# A nanobody against an FeS assembly SUF system protein

The target was an FeS assembly SUF system protein: MITKKQEAVEVEEEIVLTKEGLYDVIRPVIDPDIGISIVDLGLIYDILIEDSGMIEVEMTMTTPACPYGPQLVGEVEYMLRQTKGVTDVHVEIVWDPPWSIDKMDEATRLNLGLDL

The starting nanobody, numbered sequentially along its chain, was: QVQLVETGGGSVQAGDSLTLSCAASERLSSILVMGWYRQVPGKEREPVAALLTALDITNYADSVEGRFTISRDNAKNTMYLRMSSLKPEDTAVYYCAAVPKNDPVFRIRYWGQGTQVTVSS

A model of the two together, with the target as the first chain:
Amino acid sequence: MITKKQEAVEVEEEIVLTKEGLYDVIRPVIDPDIGISIVDLGLIYDILIEDSGMIEVEMTMTTPACPYGPQLVGEVEYMLRQTKGVTDVHVEIVWDPPWSIDKMDEATRLNLGLDL
Amino acid sequence: QVQLVETGGGSVQAGDSLTLSCAASERLSSILVMGWYRQVPGKEREPVAALLTALDITNYADSVEGRFTISRDNAKNTMYLRMSSLKPEDTAVYYCAAVPKNDPVFRIRYWGQGTQVTVSS
Repeated sequence: MITKKQEAVEVEEEIVLTKEGLYDVIRPVIDPDIGISIVDLGLIYDILIEDSGMIEVEMTMTTPACPYGPQLVGEVEYMLRQTKGVTDVHVEIVWDPPWSIDKMDEATRLNLGLDL
Repeated sequence: QVQLVETGGGSVQAGDSLTLSCAASERLSSILVMGWYRQVPGKEREPVAALLTALDITNYADSVEGRFTISRDNAKNTMYLRMSSLKPEDTAVYYCAAVPKNDPVFRIRYWGQGTQVTVSS
């Protein structure tokens, strides 16, 4: 009589998305005009993670006349879509509140001598 | 490798104006932040004013706000500090500083040799 060998069930790694982790994913995206990360500049106002794995990003520009908006949006979408657990990405450009130097990361402002 | 040369220092009376120049060896568009610092003998260098070059955003120490103004001439690779309503307390060696663009650690800062400003009462 041949006894069936019970196969071990592989447990898939549970994917946990965090707001902080997604900010880190897009931190390498650089504003080409200024030369600083869009995260450190404070261009990312919010990242929302839906239960489905849909990511909603509120993003601004340093000026409404910025010609790099579509490029930066595309880079953000690309980086987030490559992240395990992300199912879709929507990026909205918002203008309220307007960006100001106060949005820049405080450590970055101090490092640059801009926090006088 | 950014070289900076300050000029325009001198001796003036309280209430006078003076303009300092900082000539850079590179285009200002290749510099992320330029700044003015000052030092009184026996004290640490203190920040006076800063310019975020790409956005033309300026910031000033409280002690000089309203009296000092940064401007620039991109064709000459030069930043200026116009100092008005000078006080004896403004007496110091003034230094220009620059942080180059795309320095990932933002800790490389180049300094000029300084220019003396002396304000007599």

All structures and binding effects described here were predicted by a model, and none should be taken as an experimental finding.

## CDR1 and the start of CDR2

The first variant combined L32I in CDR1 with D56G in CDR2. Versus the starting design, it was predicted to bind better. The binder's L32 had touched target I36 and L112, whereas isoleucine, which branches closer to the backbone, lay against target G35 and I36. Binder position 56 made no lasting contact in either form. Neither change could be credited alone, and both were carried into the running best.

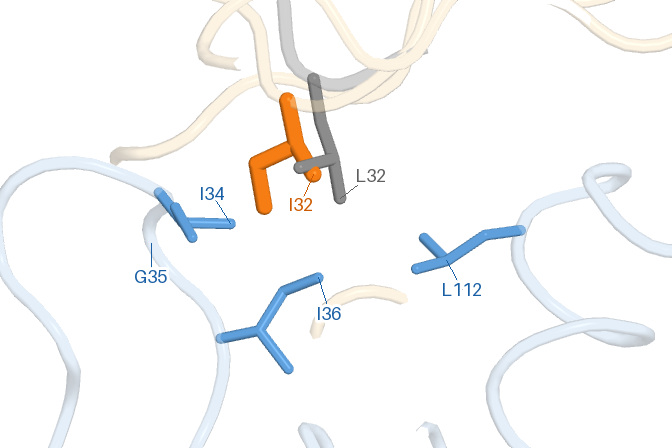
L32I beside target I34, G35, I36 and L112, with the old side chain gray, the new one orange and target residues blue. These views use one predicted model apiece and draw its polar contacts as dashes; the text counts only contacts that most of the models share.

Against the running best, I32L with L51F likely lost on binding, by a wide predicted margin. The restored leucine kept target I36 but exchanged G35 for I34 and L112. The binder's L51 had only grazed target L114, and phenylalanine found no steady partner. Reaching additional hydrophobic residues was evidently not enough.

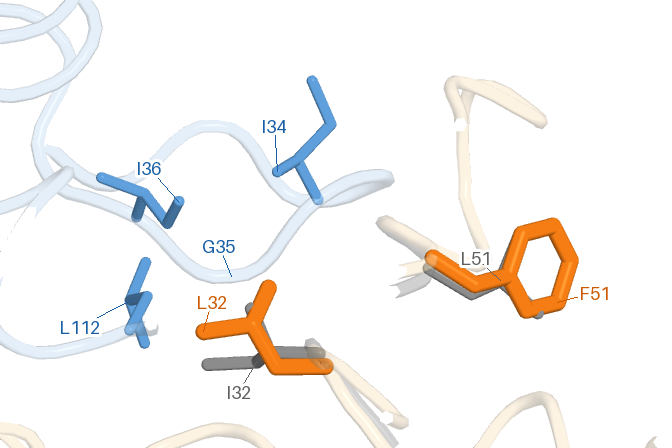
I32L and L51F, with target I34, G35, I36 and L112.

With L51F and L52S, the modelled binder appeared to hold the target far less tightly. Both positions lost touch with target L114, and nearby contacts shifted: binder I32 left target I36, and binder A54 left target I34. Small, polar serine probably could not replace leucine's nonpolar surface, although L51F may have shared the blame.

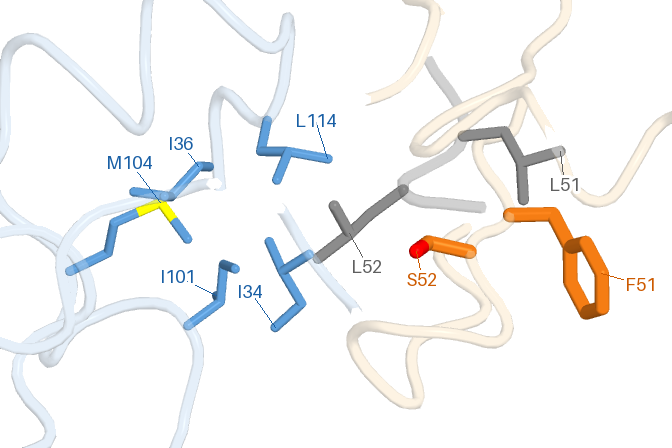
L52S and L51F, with target I34, I36, I101, M104 and L114.

The variant pairing A50T with R109E was computed to be roughly affinity-neutral. Binder A50 had rested on target L114, while threonine met target G113 and hydrogen-bonded to its backbone. In CDR3, glutamate gave up the arginine's hydrogen bond to the backbone of target N111. Gain and loss may have cancelled, and neither change was kept.

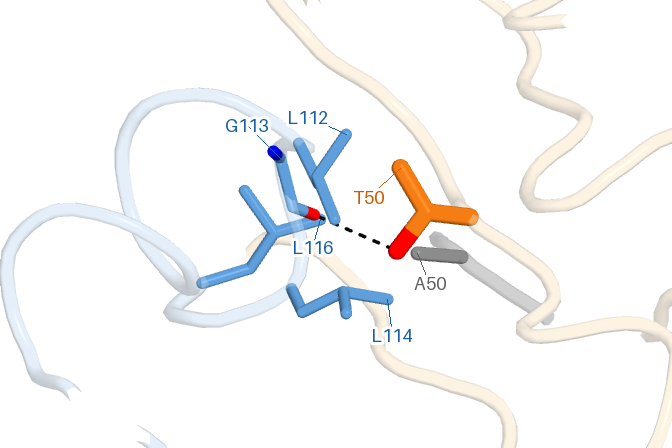
A50T, with target L112, G113, L114 and L116.

## The hydrophobic contacts of CDR2 and CDR3

For A50S, L55W and F106W together, the prediction was much weaker binding. Tryptophan at binder position 55 retained target I34, T62 and W99 and added L41. However, serine only brushed target L114, tryptophan at 106 lost target I36, and binder L52 slipped off target L114. The added bulk may have unsettled the neighbouring side chains.

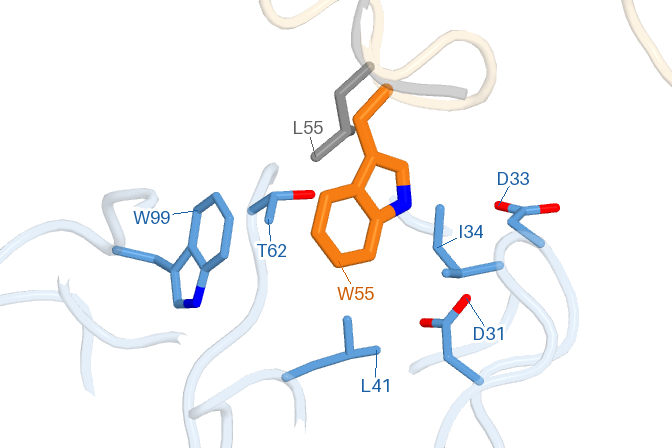
L55W, with target D31, D33, I34, L41, T62 and W99.

Predicted affinity for the L55S, N59D and F106L variant went down sharply. The complex could not be modelled reliably, so its new contacts were unknown. Previously, binder L55 had met target I34, T62 and W99, binder N59 had hydrogen-bonded to the backbone of target L114, and binder F106 had touched target I36. Losing leucine's nonpolar surface and asparagine's hydrogen-bond donor could plausibly have contributed.

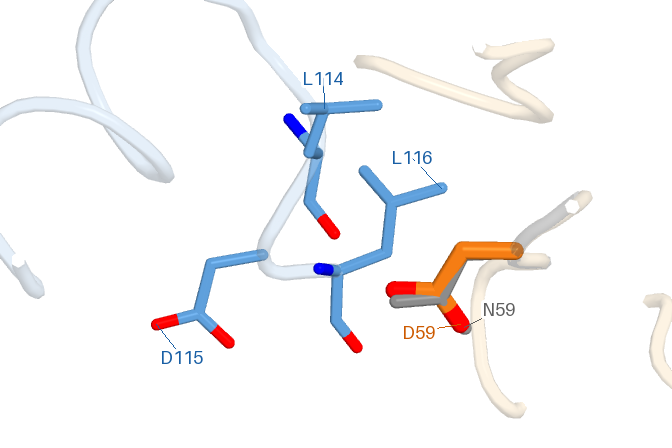
N59D laid onto the earlier design's pose, with target L114, D115 and L116.

Versus the running best, V99I, N102D and F106H together were predicted to bind better. Binder residue 99 stayed against target L112, residue 102 remained without a steady partner, and histidine gave up the phenylalanine's contact with target I36. Elsewhere, binder I32 reached target L112 and binder P104 reached target I30, suggesting a benefit from the way the loops settled. All three CDR3 changes were carried forward.

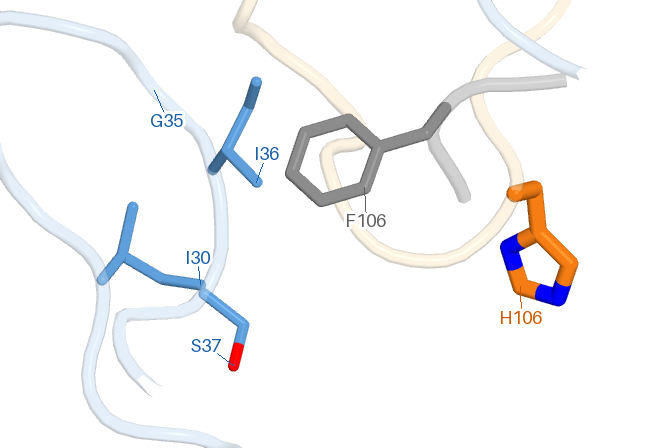
F106H, with target I30, G35, I36 and S37.

Against this running best, L55P, I57F and I99T were expected to lose heavily on binding. Proline only skimmed target I34 and W99, where leucine had nestled, and binder A54 also lost target I34. The new F57 and T99 kept their predecessors' partners, target I101 and L112 respectively. The visible damage thus centred on proline, whose short ring also constrains the backbone.

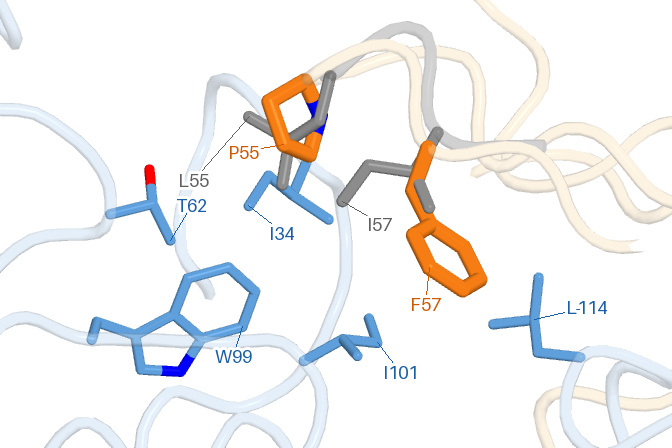
L55P and I57F, with target I34, T62, W99, I101 and L114.

## Around the target's I30–I36 loop

With I32V and T53V, the binder appeared in the model to grip the target more tightly. Valine at 32 kept target G35 and I36 while releasing L112, and position 53 had no steady contact before or after. Binder R107 gained a hydrogen bond to the backbone of target G35, perhaps because the smaller side chain allowed a closer fit. Both changes entered the running best.

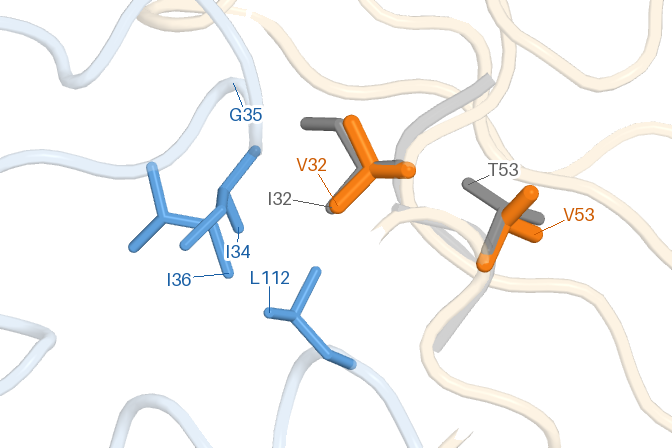
I32V and T53V, with target I34, G35, I36 and L112.

The combination of L52M, A54P and P104R was computed to be strongly affinity-reducing. Methionine kept target L114 and added M104, and proline at 54 still touched target I34. Arginine, however, lost the contact that binder P104 had made with target I30, and binder V32 left target G35. A looser hold on this loop may have outweighed methionine's longer reach.

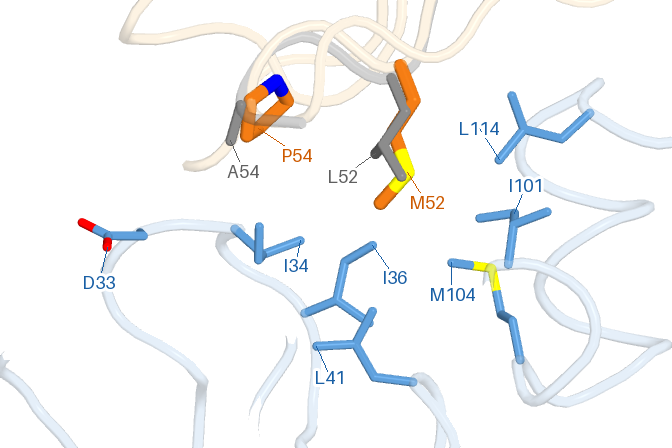
L52M and A54P, with target residues including I34, M104 and L114.

For V53I with I99V, the forecast was weaker binding. Binder position 53 still had no steady partner, and position 99 still touched target L112, so the changed residues' own contacts explained little. Binder R107 traded its bond to the target G35 backbone for a salt bridge with target D40 and a hydrogen bond to N111. These new polar links did not rescue the variant.

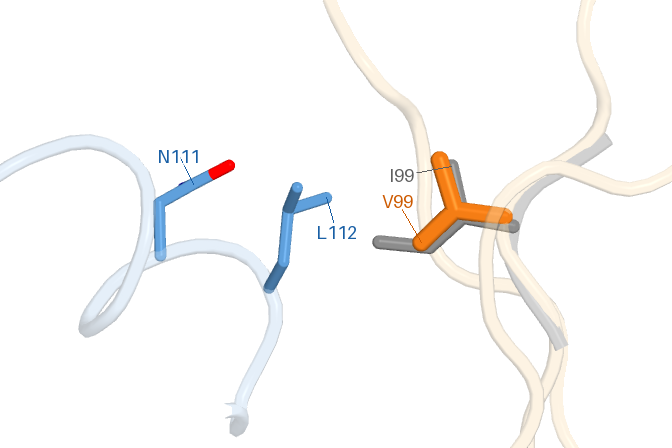
I99V, with target N111 and L112.

## The tip of CDR2

Predicted affinity for the L52Y and L55W variant fell steeply. Tyrosine left target L114 for I101, L112 and G113. Tryptophan spread beyond target I34 and W99 to L41, I101 and M104, and hydrogen-bonded to T62. Binder Y37 gained a bond to the target L114 backbone as binder N59 lost its own, and binder V32 and A54 lost target G35 and I34 respectively. The large rings seemed to win their contacts by displacing established ones.

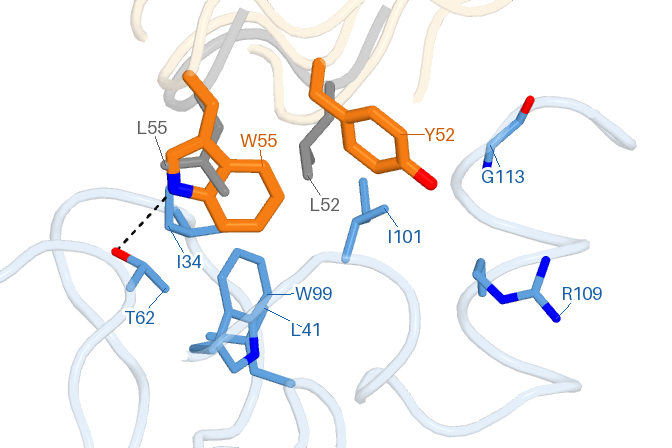
L55W and L52Y, with target residues including I34, T62, W99, I101 and G113.

Versus the running best, A54R with L55E was predicted to bind far worse. Arginine formed salt bridges with target D31 and D33, and both new side chains hydrogen-bonded to target T62. Yet both abandoned target I34, glutamate also left W99, and binder V32 lost target G35 and I36. Charged groups are costly to strip of water, and their pairings probably did not repay the lost hydrophobic contact.

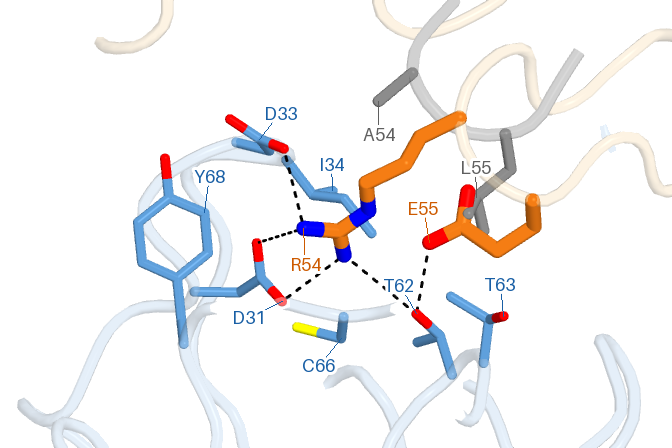
A54R and L55E, with target residues including D31, D33, I34, T62 and T63.

Against the running best, V33P with L55K likely lost on binding, and the computed gap was large. Lysine retained target I34 and formed a salt bridge with D33, but let go of W99. Proline kept target L112 without L114, and binder P104 lost target I30. A positive charge at binder position 55, like the negative one, seemed a poor substitute for leucine.

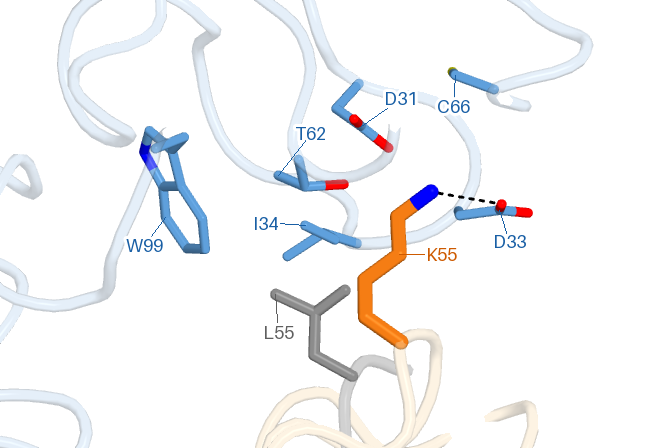
L55K, with target D31, D33, I34, T62, C66 and W99.

## CDR1 between target G35 and L114

With V33T, L51F and L52F, the modelled binder appeared to hold the target less tightly. Threonine kept target L114 and replaced valine's nonpolar contact with L112 by a backbone hydrogen bond. Binder F51 had no steady partner, while F52 extended beyond target L114 to I34, I36, L41, I101 and M104. That broad contact may have been offset elsewhere, since binder V32 lost target G35 and binder R109 lost its bond to target L112.

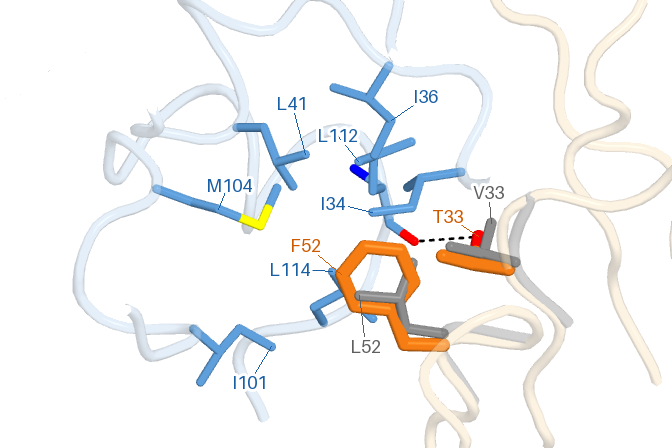
L52F and V33T, with target residues including I34, I36, M104, L112 and L114.

Taken together, V33F, P104V and R109Y were predicted to reduce affinity greatly. Phenylalanine touched target L112 but no longer L114, and valine left target I30 for glancing contact with G35 and I36. Tyrosine preserved the arginine's backbone bond to target N111 but not the one to L112. Each change gave something up, so none could be singled out.

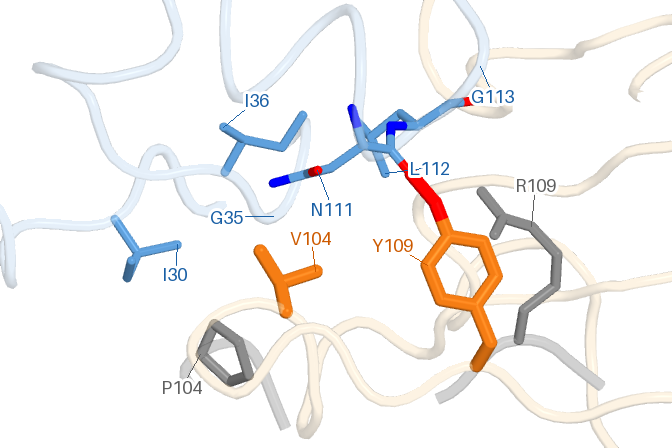
R109Y and P104V, with target I30, G35, I36, N111, L112 and G113.

For V32T with L51P, the model's verdict was much poorer binding. Threonine, similar to valine in shape but polar, kept target I36 and hydrogen-bonded to the I34 backbone while losing G35. Binder R107 lost its bond to target G35 as well. Proline removed the faint contact with target L114 and may have distorted the strand leading into the CDR2 loop.

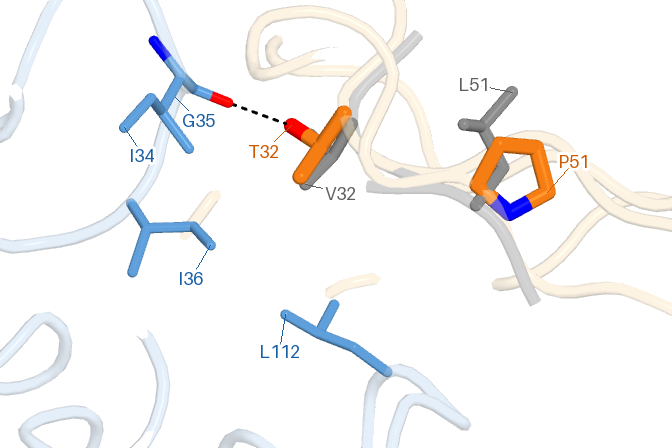
V32T and L51P, with target I34, G35, I36 and L112.

Predicted affinity for the V32I and L55V variant went down. Isoleucine regained target L112, but the bond from binder R107 to target G35 disappeared, reversing the earlier exchange. The shorter valine at 55 touched target I34 without reaching W99, which binder I57 picked up instead. Even conservative changes seemed to disturb this fit.

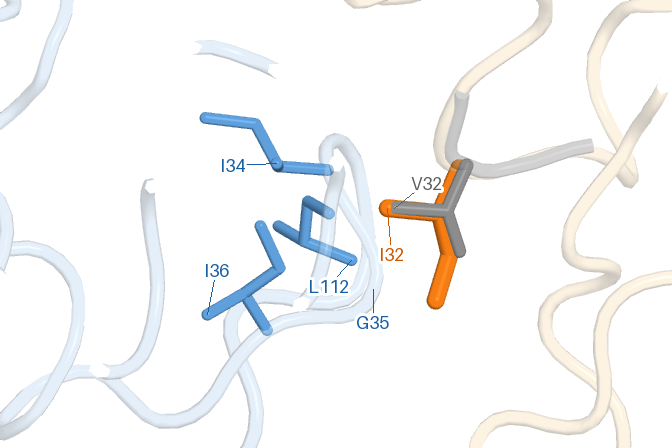
V32I, with target I34, G35, I36 and L112.

## The interface as a whole

The best design overall carried L32V, T53V, D56G, V99I, N102D and F106H. Its interface was modelled with confidence, and it was predicted to bind far better than the starting nanobody.

Its sequence was: QVQLVETGGGSVQAGDSLTLSCAASERLSSIVVMGWYRQVPGKEREPVAALLVALGITNYADSVEGRFTISRDNAKNTMYLRMSSLKPEDTAVYYCAAIPKDDPVHRIRYWGQGTQVTVSS

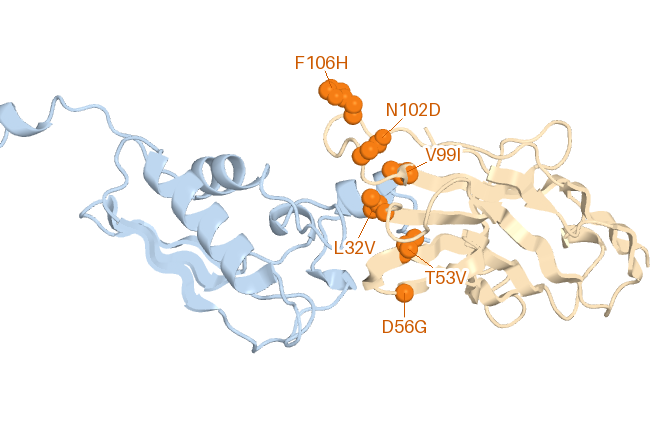
The final complex, with the target pale blue, the binder pale orange and the side chains that differ from the start as orange spheres.

Because changes always came in groups, preferences at single positions remained inferences. The predictions favored compact, nonpolar residues in CDR1: valine at 32 against target G35 and I36, and valine at 33 against target L112 and L114. In CDR2 they favored the existing aliphatic surface, with A50 and L52 on target L114, A54 on target I34, L55 spanning target I34 and W99, and I57 on target I101. Binder I99, P104 and framework P47 extended that surface to target L112, I30 and L116 respectively.

The favored polar contacts ran to the target's backbone and called for hydrogen-bonding residues on the binder: N59 to target L114, K101 to target D33, R107 to target G35, and R109 to target N111 and L112. Of these, R109 was once replaced, alongside A50T, at no apparent cost.

The predictions disfavored every variant that replaced binder V33, L51, L52, A54, L55 or P104. They argued in particular against aromatic bulk or proline in CDR2 and against charge at its tip, even where new contacts or salt bridges appeared. What they favored for this target was modestly sized hydrophobic side chains, fitted closely and bordered by hydrogen bonds to its backbone.